# Reading an antibody interface with NirD

The target is NirD, the small subunit of nitrite reductase, from Actinomycetes: MSRWVPVCRYDQLEVERGSAALVEGEQIALYRLPDGSVHALHNRDPFSRAYVMARGIVGSFGGTPYVASPMHKQGFSLATGQCLDDAETAVKVYPVRISDGVVHVAWEGSP

The starting binder is an antibody Fv: VH: QVQLVQSGAEVKKPGASVKVSCKAFGYTFTKYSIHWVRQAPGQGLEWVGWILADNGLTNYAQKFQGRVTMTRDTSISTAYMELSRLRSDDTAVYYCARRDPPILALDIWGQGTMVTVSS VL: DIQMTQSPSSVSASVGDRVTIACRASESVYNNLNWYQQRPGKAPQLLIYAATLLHSGVPSRFSGSGSGTDFTLTINSLQPEDFATYYCQQHFFKYRTFGGGTKLEIK

Modelled complex:
Amino acid sequence: MSRWVPVCRYDQLEVERGSAALVEGEQIALYRLPDGSVHALHNRDPFSRAYVMARGIVGSFGGTPYVASPMHKQGFSLATGQCLDDAETAVKVYPVRISDGVVHVAWEGSP
Amino acid sequence: QVQLVQSGAEVKKPGASVKVSCKAFGYTFTKYSIHWVRQAPGQGLEWVGWILADNGLTNYAQKFQGRVTMTRDTSISTAYMELSRLRSDDTAVYYCARRDPPILALDIWGQGTMVTVSS
Amino acid sequence: DIQMTQSPSSVSASVGDRVTIACRASESVYNNLNWYQQRPGKAPQLLIYAATLLHSGVPSRFSGSGSGTDFTLTINSLQPEDFATYYCQQHFFKYRTFGGGTKLEIK
Repeated sequence: MSRWVPVCRYDQLEVERGSAALVEGEQIALYRLPDGSVHALHNRDPFSRAYVMARGIVGSFGGTPYVASPMHKQGFSLATGQCLDDAETAVKVYPVRISDGVVHVAWEGSP
Repeated sequence: QVQLVQSGAEVKKPGASVKVSCKAFGYTFTKYSIHWVRQAPGQGLEWVGWILADNGLTNYAQKFQGRVTMTRDTSISTAYMELSRLRSDDTAVYYCARRDPPILALDIWGQGTMVTVSS
Repeated sequence: DIQMTQSPSSVSASVGDRVTIACRASESVYNNLNWYQQRPGKAPQLLIYAATLLHSGVPSRFSGSGSGTDFTLTINSLQPEDFATYYCQQHFFKYRTFGGGTKLEIK
């Protein structure tokens, strides 16, 4: 059964900057966009193998919000986690919910 | 006993089409992509494209755009590459290969399918 | 497209020799470079991924080095089974490219 895990306050997130959080033993990168939405990806860059996605540069390409890894410049969709220039590679996406000013991520747990 | 087994050799006339199959054994087919790589006699390796087994998304080398179609049938764990309007310089061994997501490399290769295009 | 240039195109060496094969990319691919071995009449086999990491089962006499544009495959203490053609391949850009190959012949 999945559950919502509180991670941080919404107002702690800077617009267009990534933040790293440890959630249930996993490193997660959080990104707040100008439209107020928050996205969450696993923090590991699958190309460099480094835990650096939170340090990536947030941008938009063709209306698609993405983050560019600081190591190898690959961009990943913040919505799907899919690499923009190499669709056969992706980073895990975590659903996000904001409730009472607190950012939650959906976490898969045992029933 | 992970392996890829390809269909047999083909002899074609110029202008025809060929469809090569690549059947996967011993692993979850939909968790990987299949790449196609060809090698003309005495020549090096040339990347043709890839297909994601899960959703059928493809990516083709520019040289083959408009002549190649890659498909798959997940119910029988098989990928296909079809090349149309064949010419003599399409004569080559065509390999399929699995790309392993953790290592980002082609870790399992089929035995190759010789396609000969001659008048 | 990113062009991959291998040198030399062929090399003759004796069993026990140390052999070095170069691969150059026309622009940076970082560590997104793999090495493949193809023995005569056989399908290619993966040797090295991420420029420097040995694939499972590959003998330790093989090593890869480099990043960016310049890469090297080294075979220490050449064995008879190493007679093959070696290919580098980049996967940084959506259009993958192989180098032209280096044929290693045993004297």

The site is mostly loops, including target F47, S48, R49, H72 and the acidic stretch from D85 to T89. Heavy S33, H35, W50, L52 and R99 gather around target E88, joined by light R96. Binder residues are marked heavy or light, and numbering runs sequentially along each chain.

All structures and effects on binding here are computed rather than measured, reflecting how a prediction model judges the interface.

## Around target E88 and F47

Problem: The starting design is the current lead. What happens with heavy R99S/I103F in CDR-H3, plus light Y30F/R96A in CDR-L1 and CDR-L3?

Solution: The mutant is predicted to destabilize the complex greatly. In the lead, both arginines form salt bridges to target E88, light Y30 rests against target H72, and heavy I103 grazes target R49. The mutant cannot be placed reliably. Losing two positive charges beside an acidic loop is a likely cause, though the four changes are not separated.

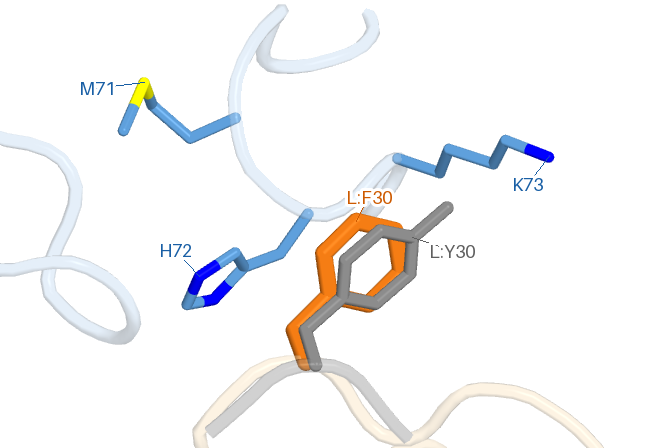
Light Y30F overlaid on the lead's pose near target M71, H72 and K73, with the old side chain gray, the new one orange and the target blue. Each close-up shows one of several predicted models, with close polar atoms joined by dashes; only those that persist from model to model count as bonds in the text.

Problem: How does light N31S/N32D, in CDR-L1, fare?

Solution: It gives a large predicted loss. Both asparagines lightly touch target F47 and H72, and the mutant has no dependable pose. An aspartate may be costly beside a phenyl ring, but such faint contacts do not explain the size of the loss.

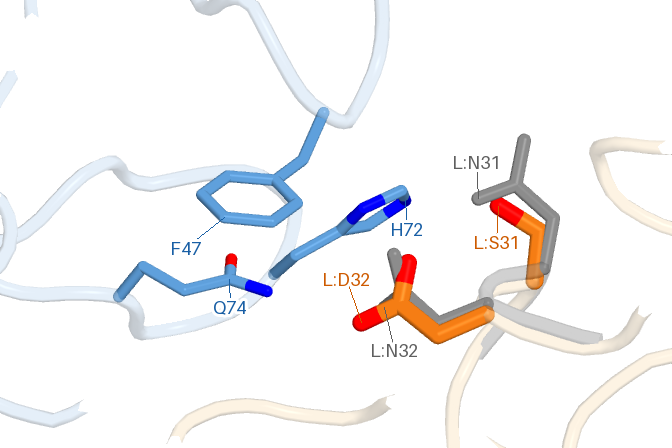
Light N31S/N32D overlaid on the lead's pose, with target F47, H72 and Q74.

Problem: What about heavy L52D/R99Y, in CDR-H2 and CDR-H3?

Solution: The modelled interaction gets much weaker. Heavy L52 lies against target E88, while heavy R99 pairs with that glutamate's charge and hydrogen-bonds to its backbone and to target T89. The new contacts are uncertain, but removing a positive charge and adding a negative one plausibly makes this pocket hostile to glutamate.

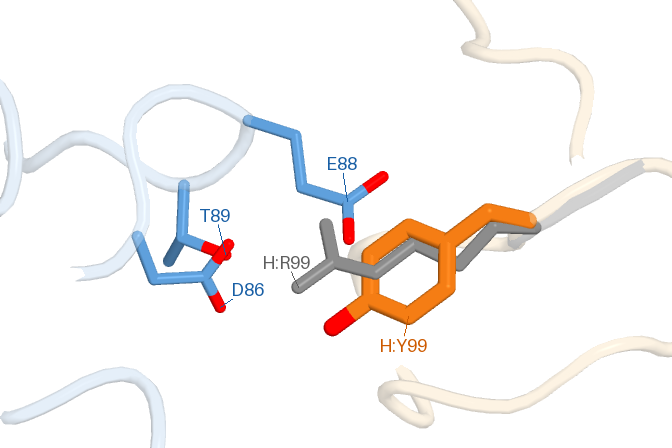
Heavy R99Y set on the lead's pose, with target D86, E88 and T89.

Problem: What follows from heavy S33W in CDR-H1 with light Y49I in the framework?

Solution: The pair is predicted to be very harmful. In the lead, heavy S33 hydrogen-bonds to target E88 and light Y49 leans on target R49. No trustworthy pose emerges. Tryptophan may crowd the glutamate, and isoleucine lacks a flat face for the arginine.

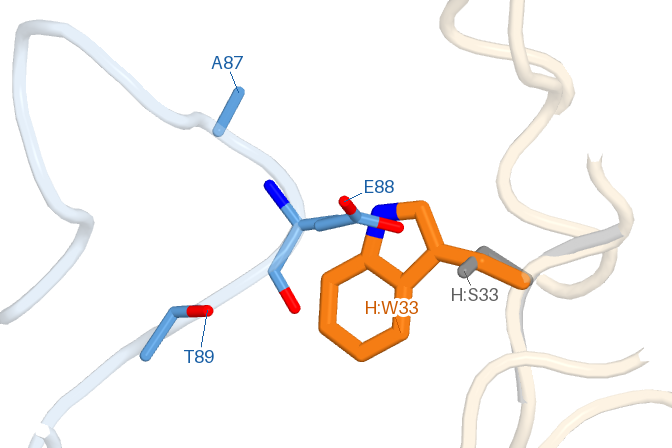
Heavy S33W set on the lead's pose, with target A87, E88 and T89.

## CDR-L3 and CDR-H1

Problem: What does light H91V do in CDR-L3?

Solution: It is predicted to be harmless, with no clear gain, so the lead stays. Histidine brushes target F47 and D86, whereas valine brushes only F47. Heavy W50 picks up a hydrogen bond to target E88. The histidine seems to contribute little directly.

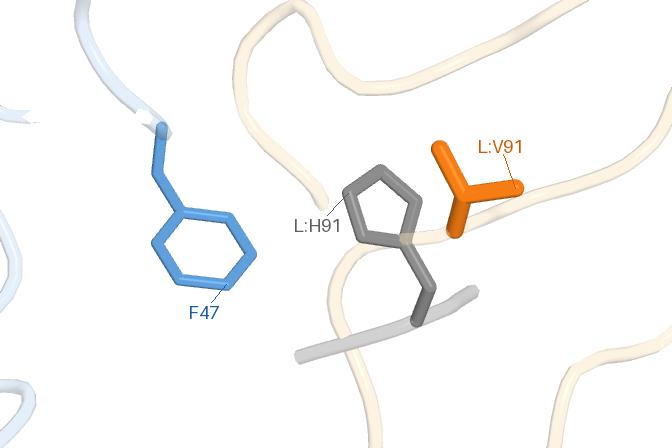
Light H91V beside target F47.

Problem: How does heavy S33Y, in CDR-H1, fare alone?

Solution: The predicted loss is large. Serine's small hydroxyl group bonds to target E88, while the tyrosine mutant finds no reliable placement. Tyrosine also has a hydroxyl, but carries it beyond a bulky ring. Together with the tryptophan mutant, this suggests that space here is tight.

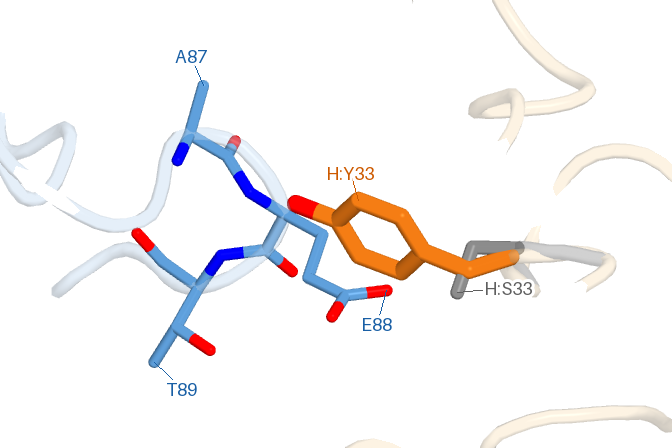
Heavy S33Y overlaid on the lead's pose, with target A87, E88 and T89.

Problem: And light R96L, in CDR-L3?

Solution: It is predicted to destabilize the complex severely. Arginine bridges to both target D86 and E88. Leucine can pair with neither, and the mutant's pose is unresolved. As the earlier alanine mutant also suggests, positive charge probably matters here.

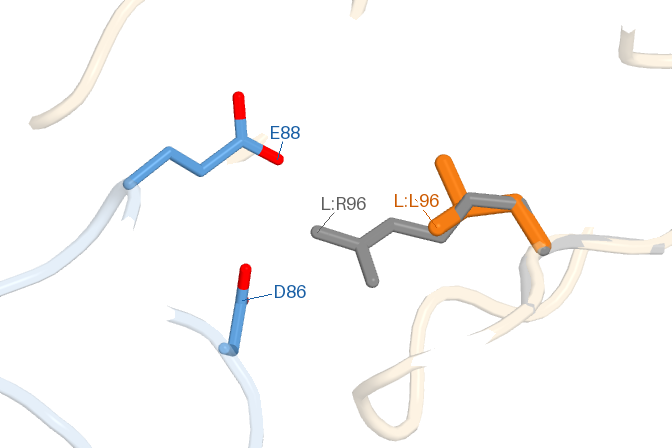
Light R96L set on the lead's pose, with target D86 and E88.

## The rim of the site

Problem: Consider heavy L57I/L104Y, in CDR-H2 and CDR-H3, with light N32Q/Y49A, in CDR-L1 and the framework. Which way does it go?

Solution: The modelled interaction gets weaker. In the lead, heavy L104 sits against target F47 and light Y49 against target R49, while heavy L57 and light N32 make only glancing contacts. The mutant's geometry is doubtful. Two larger side chains may crowd target F47 as alanine withdraws support from R49, but no single change can be blamed.

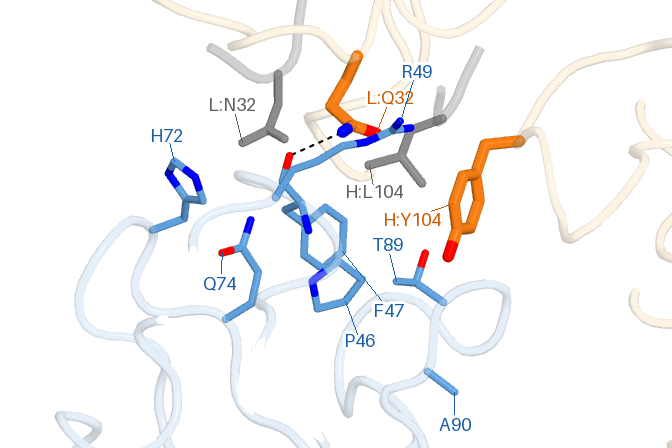
Heavy L104Y and light N32Q among target residues including F47, R49, H72 and Q74.

Problem: What does light N31I do in CDR-L1?

Solution: It is predicted to stabilize the complex greatly and becomes the current lead. Asparagine only skims target F47 and H72, but isoleucine nestles against target S48 and R49. Light N32 now presses on target F47 and hydrogen-bonds to its backbone, and heavy W50 bonds to target E88. A branched nonpolar side chain can cover a loop without needing hydrogen-bond partners, which may seat the whole interface better.

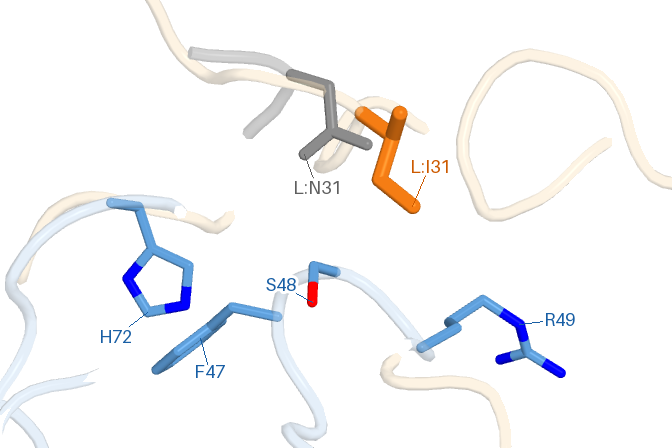
Light N31I with target F47, S48, R49 and H72.

## The CDR3 loops and CDR-H2

Problem: With light I31 carried forward, what does light R96K do in CDR-L3?

Solution: The modelled interaction is about as strong as before, and the lead keeps arginine. Lysine retains the salt bridge to target D86 but not the one to E88. Set beside leucine, it suggests that charge counts for more than arginine's particular shape.

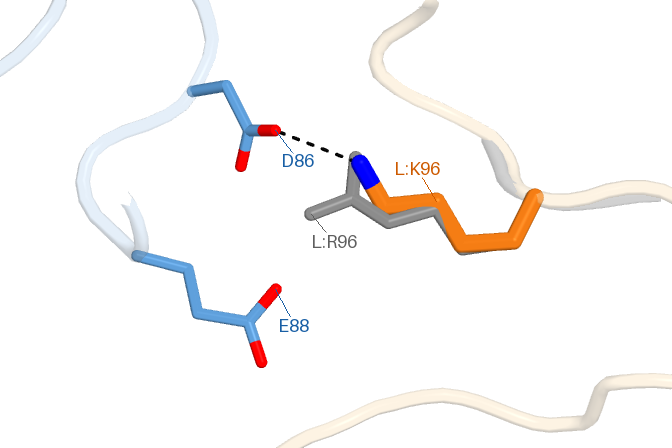
Light R96K with target D86 and E88.

Problem: What comes of heavy A53P/P102D, in CDR-H2 and CDR-H3, with light H91Y/F93R in CDR-L3?

Solution: There is a predicted gain, and this mutant becomes the current lead. Light Y91 lies more fully against target F47 than histidine does. Light R93 just reaches target D85 and D86, where phenylalanine has no lasting contact. Heavy position 102 keeps its backbone hydrogen bond to target R49, heavy position 53 has no steady partner, and light N32 loses its bond to target F47. Arginine suits an acidic neighborhood, but the credit belongs to the set.

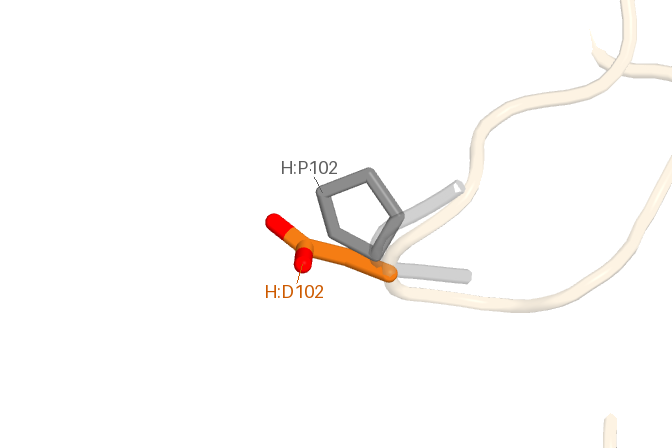
Heavy P102D, with no target residue near enough to be drawn.

Problem: What if CDR-H3 takes a longer acid, through heavy D102E?

Solution: The change is predicted to be neutral, so aspartate stays. Glutamate keeps the backbone bond to target R49 and adds a salt bridge to target R44. The cost of ordering and desolvating the charges may cancel the benefit.

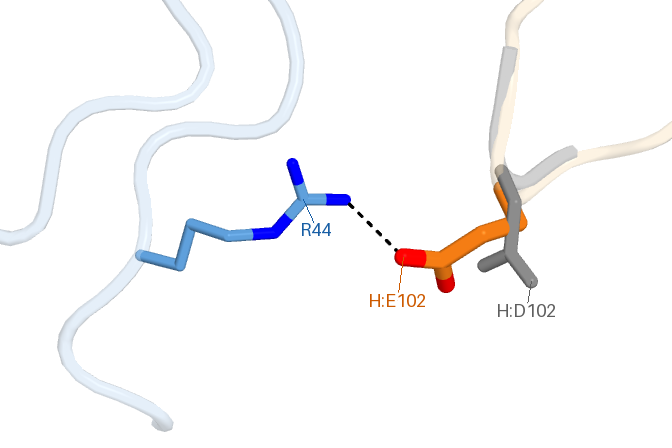
Heavy D102E with target R44.

Problem: Heavy P53A and light Y91H restore two starting residues. How does this mutant compare?

Solution: It is predicted to be helpful and becomes the current lead. Heavy A53 still has no steady partner. Light H91 gives up tyrosine's packing on target F47 for a faint touch on D86, and light N32 also loses its packing there. However, light K94 gains a backbone-to-backbone hydrogen bond with target D85, so CDR-L3 may settle closer to the acidic loop. The earlier gain thus appears to come from heavy P102D, light F93R or both.

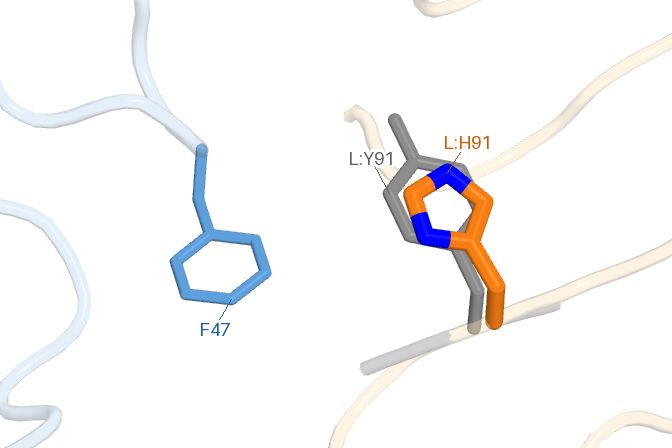
Light Y91H beside target F47.

Problem: What happens with heavy L52E in CDR-H2 and light F92W in CDR-L3?

Solution: The pair is predicted to be harmful. Light F92 rests on target Q74, and tryptophan extends that contact to target F47 and H72. Yet heavy E52 hardly meets target E88, against which leucine packs, and light R93 loses its salt bridge to target D85. Repulsion between the glutamates would fit the earlier heavy L52D mutant, though tryptophan may also displace its loop.

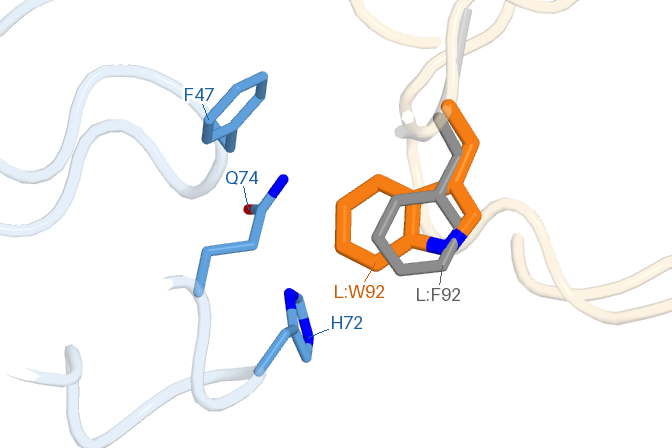
Light F92W with target F47, H72 and Q74.

Problem: What about a tyrosine in each CDR3, through heavy R99Y and light R93Y?

Solution: The modelled interaction gets far weaker, and the lead stands. Heavy Y99 still lies against target E88 but lacks arginine's salt bridge and hydrogen bonds. Light Y93 loses hold of target D85, and the light K94 backbone bond goes too. Some new packing appears, such as heavy L52 on target A87, but it seems a poor substitute for paired charges.

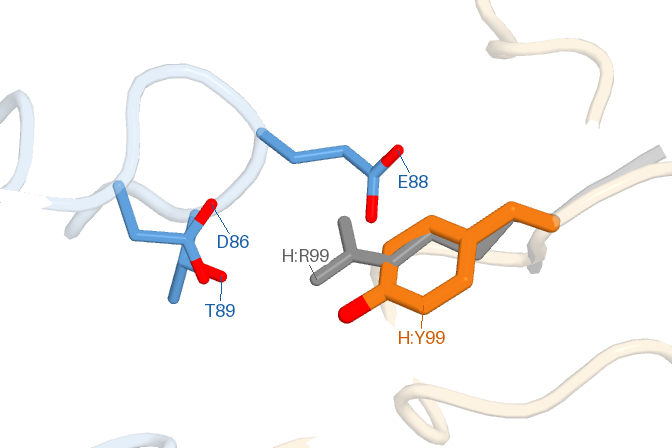
Heavy R99Y with target D86, E88 and T89.

## The whole interface

The best design of the series carries heavy P102D and light N31I/F93R, a large predicted gain over the start, with a confidently modelled interface: VH: QVQLVQSGAEVKKPGASVKVSCKAFGYTFTKYSIHWVRQAPGQGLEWVGWILADNGLTNYAQKFQGRVTMTRDTSISTAYMELSRLRSDDTAVYYCARRDPDILALDIWGQGTMVTVSS VL: DIQMTQSPSSVSASVGDRVTIACRASESVYINLNWYQQRPGKAPQLLIYAATLLHSGVPSRFSGSGSGTDFTLTINSLQPEDFATYYCQQHFRKYRTFGGGTKLEIK

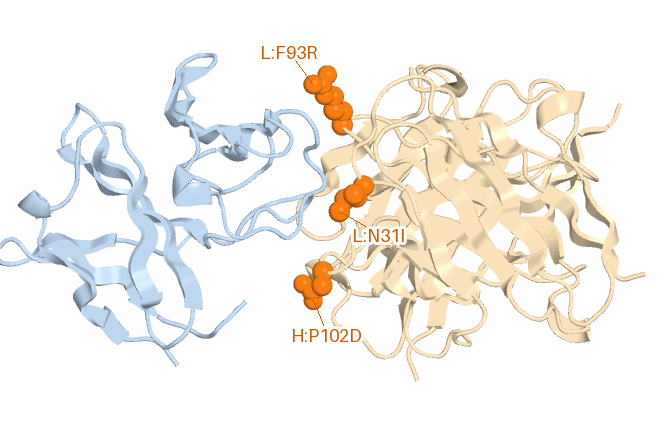
The final complex, with the target pale blue, the binder pale orange and the side chains changed by heavy P102D and light N31I/F93R as orange spheres.

The predictions favor a snug, positively charged pocket for target E88. Heavy S33 and H35 supply hydrogen bonds, heavy W50 and L52 form nonpolar walls, and heavy R99 provides charge. They also favor arginine or lysine at light 96 for target D86, and light R93 with the K94 backbone for target D85.

Elsewhere they favor nonpolar and aromatic cover. Light I31 on target S48 is the clearest single predicted gain. It is accompanied by heavy L104 on target F47, and by light L53, Y30 and F92 on target R49, H72 and Q74, respectively.

The predictions argue against bulk at heavy 33 and an uncharged residue at light 96. On the evidence of combined changes, they also disfavor an acid at heavy 52 and the loss of heavy R99. An added contact alone is no assurance of a predicted gain.